# Minibinder design against ribonuclease VapC

The target was ribonuclease VapC from a Candidatus Bathyarchaeota archaeon.

Target sequence: MKSSTRGLRGLYVVDTHALIWHLTGDPRLGRNARSILERADRCKEVVLVPSIVLAECLYLLEKKGRGSLFLDLLNAVEAHPAYDIYPLTAAVLREMPNIVGLAELHDRIIVATAKVNNAVLITKDEEIRRSGYIPTIW

Starting binder sequence: NKEEIRKKVEYIKKEIDEIRKELKKEKANLGELLRDVLKLLFQLDEIREDIGKELFESLREQLASLRNRVKRRIKERSQ

Modelled complex:
Amino acid sequence: MKSSTRGLRGLYVVDTHALIWHLTGDPRLGRNARSILERADRCKEVVLVPSIVLAECLYLLEKKGRGSLFLDLLNAVEAHPAYDIYPLTAAVLREMPNIVGLAELHDRIIVATAKVNNAVLITKDEEIRRSGYIPTIW
Amino acid sequence: NKEEIRKKVEYIKKEIDEIRKELKKEKANLGELLRDVLKLLFQLDEIREDIGKELFESLREQLASLRNRVKRRIKERSQ
Repeated sequence: MKSSTRGLRGLYVVDTHALIWHLTGDPRLGRNARSILERADRCKEVVLVPSIVLAECLYLLEKKGRGSLFLDLLNAVEAHPAYDIYPLTAAVLREMPNIVGLAELHDRIIVATAKVNNAVLITKDEEIRRSGYIPTIW
Repeated sequence: NKEEIRKKVEYIKKEIDEIRKELKKEKANLGELLRDVLKLLFQLDEIREDIGKELFESLREQLASLRNRVKRRIKERSQ
């Protein structure tokens, strides 16, 4: 890869539905989200996958009787050069109290992860998007 | 209905062949191929109860083999 300003990759965090819908080709994925994630597939963007998002993927898959696909999903995310699984760190936890007005614990973790990394959050969630706490795209 | 299932099986088989062809290319887009394999695993799972166990396992094994080949090439390219 040549180093140039054109070669700089954007940094994104993906929420649970955005990840699943991209990986399965689901048309519910937003147009701008799809563009970003297709660029990530070509290693033009970097996507952080919070570990809680992967745990939620397991939960959702099991509810639909498709839990056997979880290891396939995890293996793909681990192997993909543009995806980084991001742990729940103390830095993320310290940011969570600043995120008020979100009903779900997992949303606070995901938003905090984006905040501490100065990343754009790929999400359809209107409550998060209207909050203005971090930049979002859909 | 059985015709829709048959068409989906044919689609999955065709896409498996296309991924095999793309993997032979030295400059293959390995990230896209990895996602393509996962997408087909999800589509195959959607029809799991509608096709025979042997056919399901055969297609599943082919997709797992492709995933492993893509993963190996990703590691080789990154070194």

Every structure and outcome described here was computed, and none comes from a binding measurement.

## Variant 1: K39F and D45E

The binder mutations K39F and D45E gave a large predicted loss relative to the starting design. Both positions lay on the binder's second helix, where K39 had rested against the target's T24 and G25, and D45 had formed a salt bridge with the target's R66 while touching L69.

Phenylalanine replaced a flexible, charged side chain with a bulky ring, and glutamate moved the acid one carbon farther out. The variant could not be placed reliably on the target, so its new contacts were unknown, and the pair did not show how much each mutation mattered.

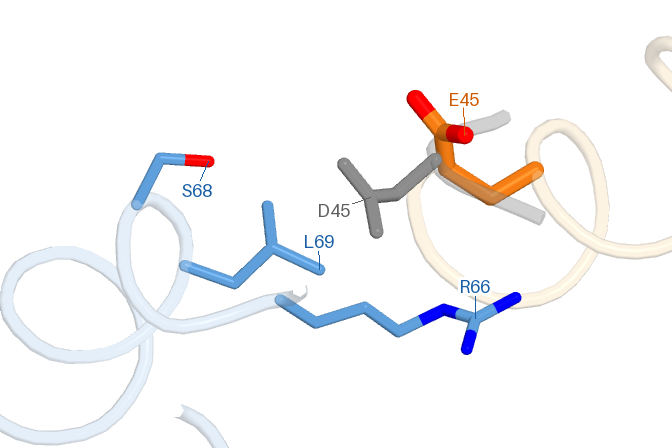
D45E is shown near the target's R66, S68 and L69, with the old side chain in gray, the new one in orange and target residues in blue. In every panel, a dashed line is a polar contact in that particular model; only those that persist from model to model count as bonds in the text.

## Variant 2: L34Q and F42L

With L34Q and F42L, the binder ranked far lower than the starting design. On helix 2, L34 had lain against the target's A76, A79 and H80. F42 had nestled among the target's T24, L61 and L69 and shared a backbone hydrogen bond with R66.

No dependable model of the complex emerged. Glutamine brought a polar amide to a largely nonpolar patch, and leucine offered less surface than the phenylalanine ring, so either could have weakened the hydrophobic packing.

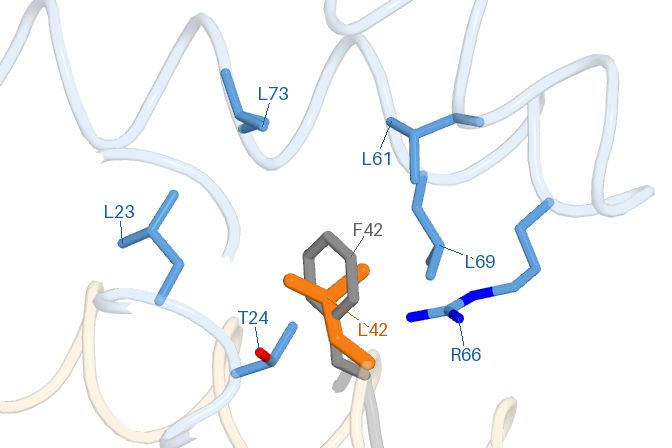
F42L is shown among the target's L23, T24, L61, R66, L69 and L73.

## Variant 3: E32D and I74V

Combining E32D with I74V made a poorer predicted binder than the starting design. E32, on helix 2, had touched the target's D41, while I74, on helix 3, had met the target's P81.

Each mutation kept the character of its side chain but removed one carbon. Reduced reach was a plausible cause of the loss, although the variant's position on the target was too uncertain to confirm this at either site.

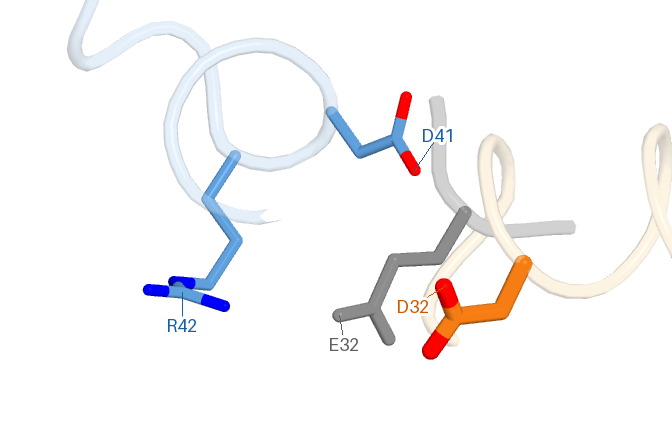
E32D is shown beside the target's D41 and R42.

## Variant 4: N29Q and R48L

N29Q together with R48L was predicted to be strongly deleterious. N29 sat in the loop before the binder's second helix and leaned on the target's R42. R48, on helix 2, had made no consistent contact with the target.

Glutamine lengthened the loop's amide side chain, and leucine exchanged a positive charge for a hydrophobic group. The variant had no well-defined placement, and the old contacts did not explain so large a loss.

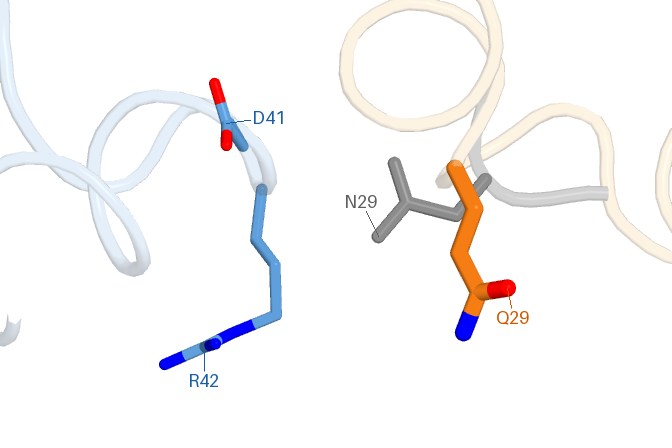
N29Q is shown near the target's D41 and R42, with the variant laid onto the earlier design's pose.

## Variant 5: I74M

On its own, I74M ranked lower than the starting design, which remained the running best. The binder's branched isoleucine had rested on the target's P81, and the methionine variant gave no trustworthy arrangement of the two chains.

Methionine is also hydrophobic, but longer and more flexible. Together with the earlier valine, which had come with a second mutation, this suggested that the site depended on shape as well as nonpolar character.

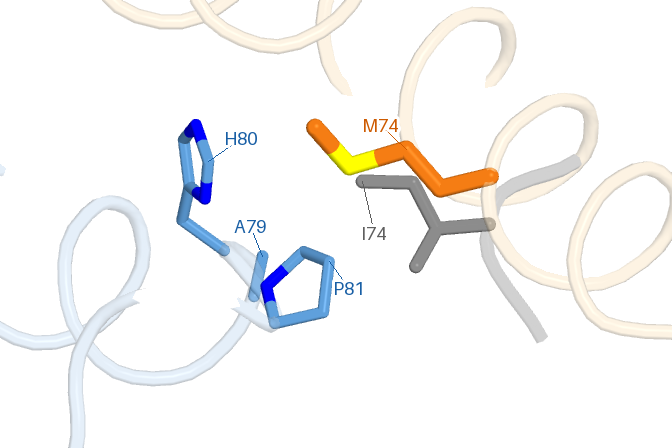
I74M is shown next to the target's A79, H80 and P81.

## Variant 6: D45E

Tested alone, D45E was predicted to destabilize the complex. The binder's new glutamate still touched the target's L69, but the salt bridge that aspartate had made with R66 was gone. Two backbone hydrogen bonds also disappeared, one between binder G31 and target H80 and the other between binder F42 and target R66.

Since the charge was unchanged, the likely problem was geometry: the extra carbon may have carried the acid out of position and shifted the helix. The loss was smaller than in variant 1, which implied that K39F had added to the damage there.

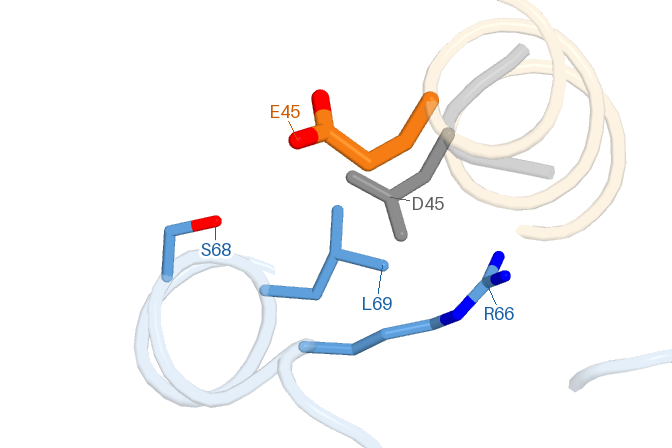
D45E is shown with the target's R66, S68 and L69.

## Variant 7: D45P

D45P ranked far below the running best. Proline could not replace the binder aspartate's salt bridge to the target's R66, and it also lacks the backbone NH used for hydrogen bonding within a helix.

The complex could not be modelled with confidence. A distortion of helix 2, which carried most of the interface, may have compounded the loss of charge.

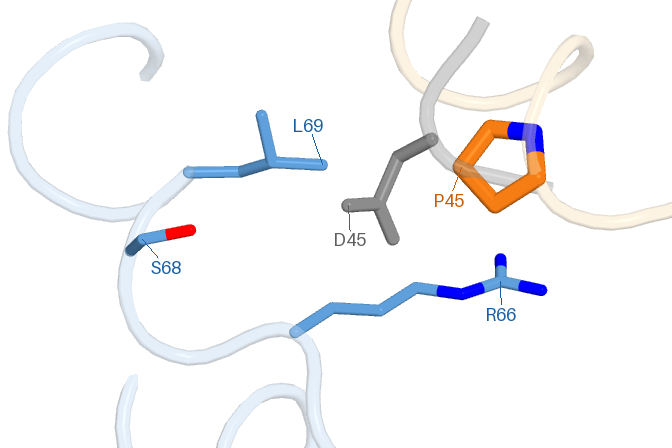
D45P is shown near the target's R66, S68 and L69.

## Variant 8: R35L and F42Y

A large predicted loss followed R35L and F42Y, both on helix 2. The binder's R35 had formed a salt bridge with the target's D41, hydrogen-bonded to H22 and lain against H22 and L23. Leucine could supply neither polar interaction.

At binder position 42, tyrosine added a hydroxyl to the ring that had fitted against the target's T24, L61 and L69, possibly crowding that site. With no credible placement for the variant, the two effects could not be separated.

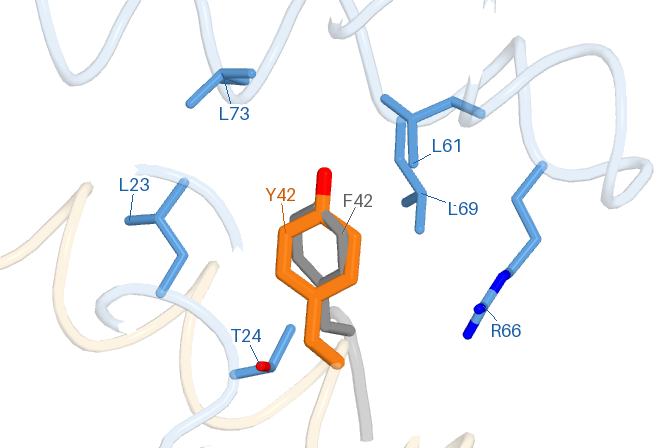
F42Y is shown among the target's L23, T24, L61, R66, L69 and L73.

## Variant 9: N29E

N29E ranked higher than the starting design and became the running best. Like the asparagine before it, the glutamate in the binder's loop lay against the target's R42. Nearby, binder R35 gained a hydrogen bond to the backbone of the target's H22.

A negative charge beside an arginine probably improved the local electrostatics, although E29 formed no salt bridge in the model. The similarly sized but neutral glutamine had been part of a losing pair, which was consistent with this reading without proving it.

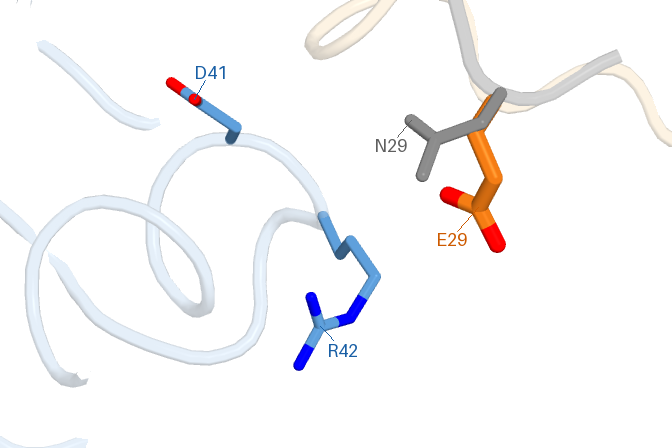
N29E is shown beside the target's D41 and R42.

## Variant 10: D45L and R60L

Adding D45L and R60L to the N29E design was predicted to destabilize the complex severely. Each removed a partner in a salt bridge: binder D45 on helix 2 had paired with target R66, and binder R60 on helix 3 with target D72.

The variant could not be positioned reliably. Leucine might still have covered the target's L69 from position 45, but neither leucine could balance a charge, which offered a likely reason for the combined loss.

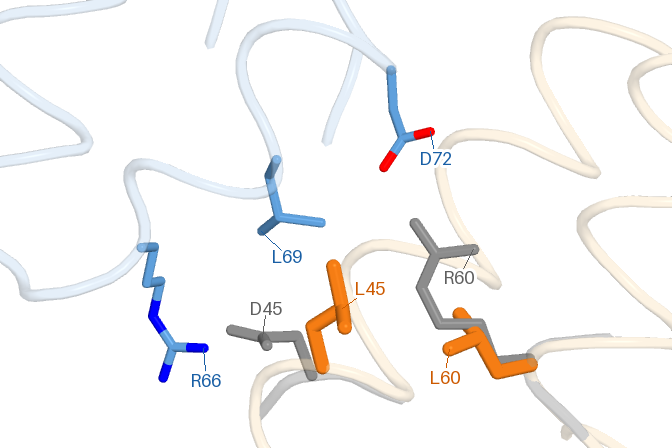
D45L and R60L are shown with the target's R66, L69 and D72, with the variant laid onto the earlier design's pose.

## Variant 11: E29V and E46D

The variant carrying E29V and E46D was a poorer predicted binder than the running best. Valine kept the loop's contact with the target's R42 but lacked the negative charge. On helix 2, E46 had only grazed the target's R66, whereas D46 formed a salt bridge with it, and binder F42 now packed against R66 too.

Meanwhile, binder G31 lost its backbone hydrogen bond to target H80, and binder E32 lost both its packing and its backbone-to-backbone hydrogen bond with target D41. The losses near the loop apparently outweighed the new salt bridge, though neither mutation was tested alone.

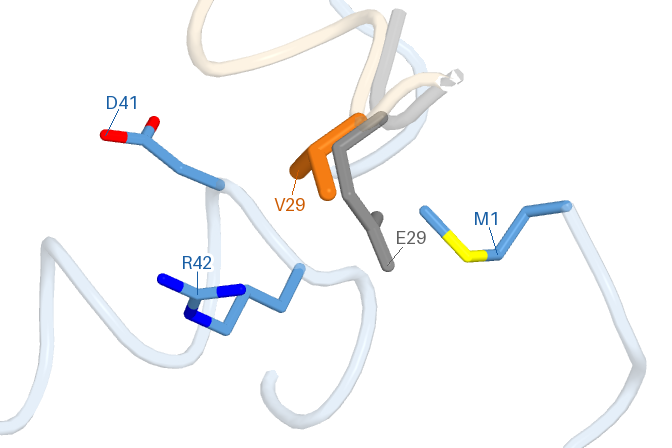
E29V is shown with the target's M1, D41 and R42.

## Variant 12: L34I and K39R

L34I and K39R produced a large predicted gain, and both were carried forward with N29E. On helix 2, I34 met the same target residues as the leucine had: A76, A79 and H80. R39 kept the lysine's contacts with the target's T24 and G25, reached L23 and hydrogen-bonded to the backbone of H22. Binder I74 also gained contact with target A79.

In exchange, binder R35 gave up its hydrogen bond to the H22 backbone and its contact with L23, and binder G31 lost its bond to H80. Arginine's longer reach and extra hydrogen-bond donors may have suited the surface around H22, and isoleucine may have fitted the two alanines more closely. The gain could be credited only to the pair.

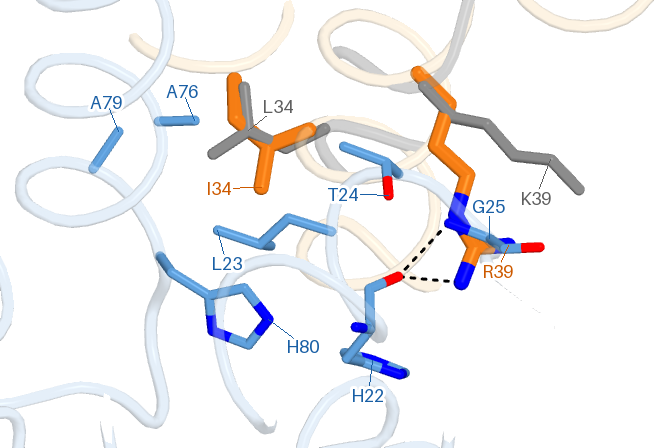
K39R and L34I are shown with the target's H22, L23, T24, G25, A76, A79 and H80.

## Variant 13: E32S and L38E

E32S with L38E ranked much lower than the running best. By this stage, binder E32 lay against the target's D41 and R42, with a backbone hydrogen bond to the first and a salt bridge to the second. Binder L38, in the middle of helix 2, sat among the target's L23, D72, L73 and A76.

Serine could not maintain the salt bridge, and glutamate would have put a charge into a mostly hydrophobic site beside the acidic D72. Both explanations were inferences, since no convincing complex was obtained.

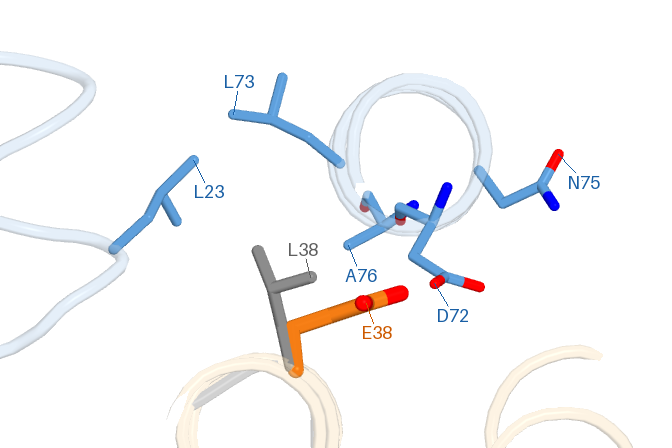
L38E is shown with the target's L23, D72, L73, N75 and A76, with the variant laid onto the earlier design's pose.

## Variant 14: L38Y

The single mutation L38Y was predicted to be highly deleterious. It replaced the binder leucine enclosed by the target's L23, D72, L73 and A76, and left the binder's placement unresolved.

Tyrosine's rigid ring and polar hydroxyl were probably a poor fit for a space that had held a compact aliphatic group. With nothing else changed, this variant showed that position 38 was sensitive in its own right.

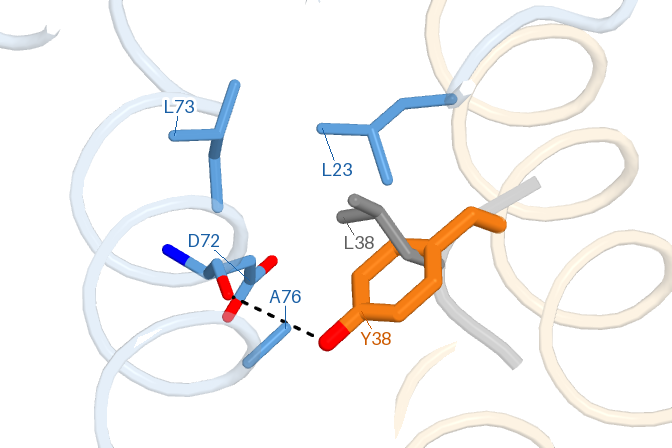
L38Y is shown among the target's L23, D72, L73 and A76.

## Variant 15: A64D and S78R

A64D and S78R were together predicted to be beneficial, and the pair joined the running best. Both lay on helix 3, at positions that had made no lasting contact with the target. Binder D64 ended up near the like-charged target D72, while binder R78 only brushed the target's E78, A79, H80 and P81. Binder R39 lost its contact with target L23.

These contacts did not explain the gain. A loose attraction between binder R78 and target E78 was possible, but neither mutation was isolated.

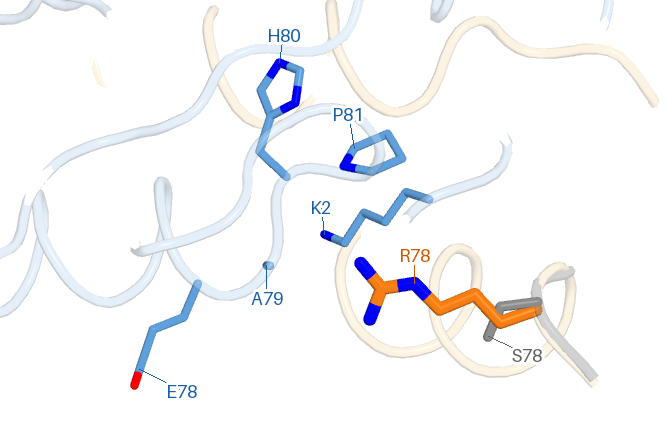
S78R is shown near the target's K2, E78, A79, H80 and P81.

## Variant 16: G31H and L38N

G31H and L38N made a far poorer predicted binder than the running best. On helix 2, G31 had been in faint contact with the target's D41, H80 and P81, and L38 had occupied the site formed by the target's L23, D72, L73 and A76.

Histidine may have been too bulky for the gap beside the glycine, and asparagine would have placed a polar amide against nonpolar side chains. The modelled arrangement was too uncertain to distinguish these possibilities.

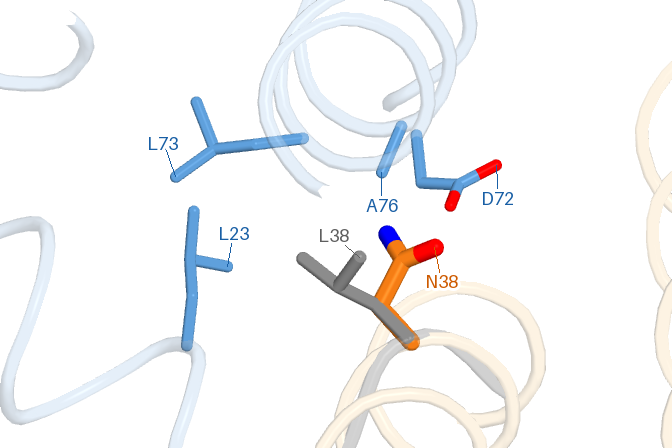
L38N is shown with the target's L23, D72, L73 and A76, with the variant laid onto the earlier design's pose.

## The final design

Variant 15 was the best design overall. It carried N29E, L34I, K39R, A64D and S78R, ranked far higher than the starting design and had a confidently predicted interface.

Final binder sequence: NKEEIRKKVEYIKKEIDEIRKELKKEKAELGELIRDVLRLLFQLDEIREDIGKELFESLREQLDSLRNRVKRRIKERRQ

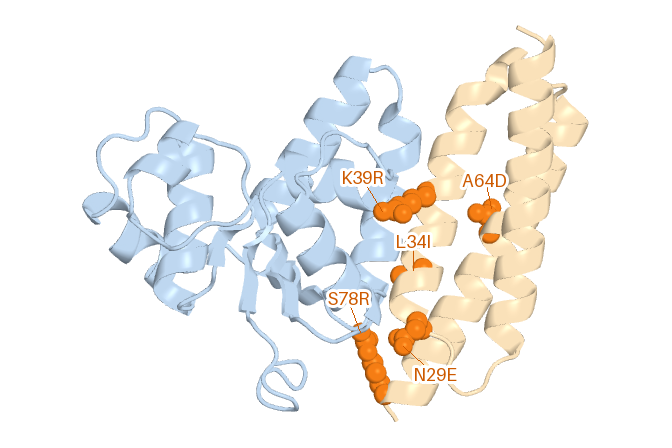
The whole final complex is shown with the target in pale blue, the binder in pale orange and the side chains that differ from the start as orange spheres.

## What the predictions favored on this target

The predictions favored a hydrophobic stripe along binder helix 2. It consisted of isoleucine at 34 against the target's A76, A79 and H80, leucine at 38 against L23, L73 and A76, and phenylalanine at 42 against T24, L61 and L69. On helix 3, isoleucine at 74 covered the target's A79.

Around this stripe, they favored complementary charges and hydrogen bonds. Binder E29 and E32 faced target R42, binder R35 paired with target D41, and binder R39 reached the backbone of target H22. The short acid D45 paired with target R66, while binder R60 and R67 both engaged target D72.

The clearest changes to avoid, each a predicted loss on its own, were tyrosine at binder position 38, glutamate or proline at 45, and methionine at 74. Paired mutations also argued, less directly, against polar side chains at 34 or 38, replacing F42, adding a bulky group at 31 or 39 in place of glycine or a basic residue, and removing the charges that formed salt bridges.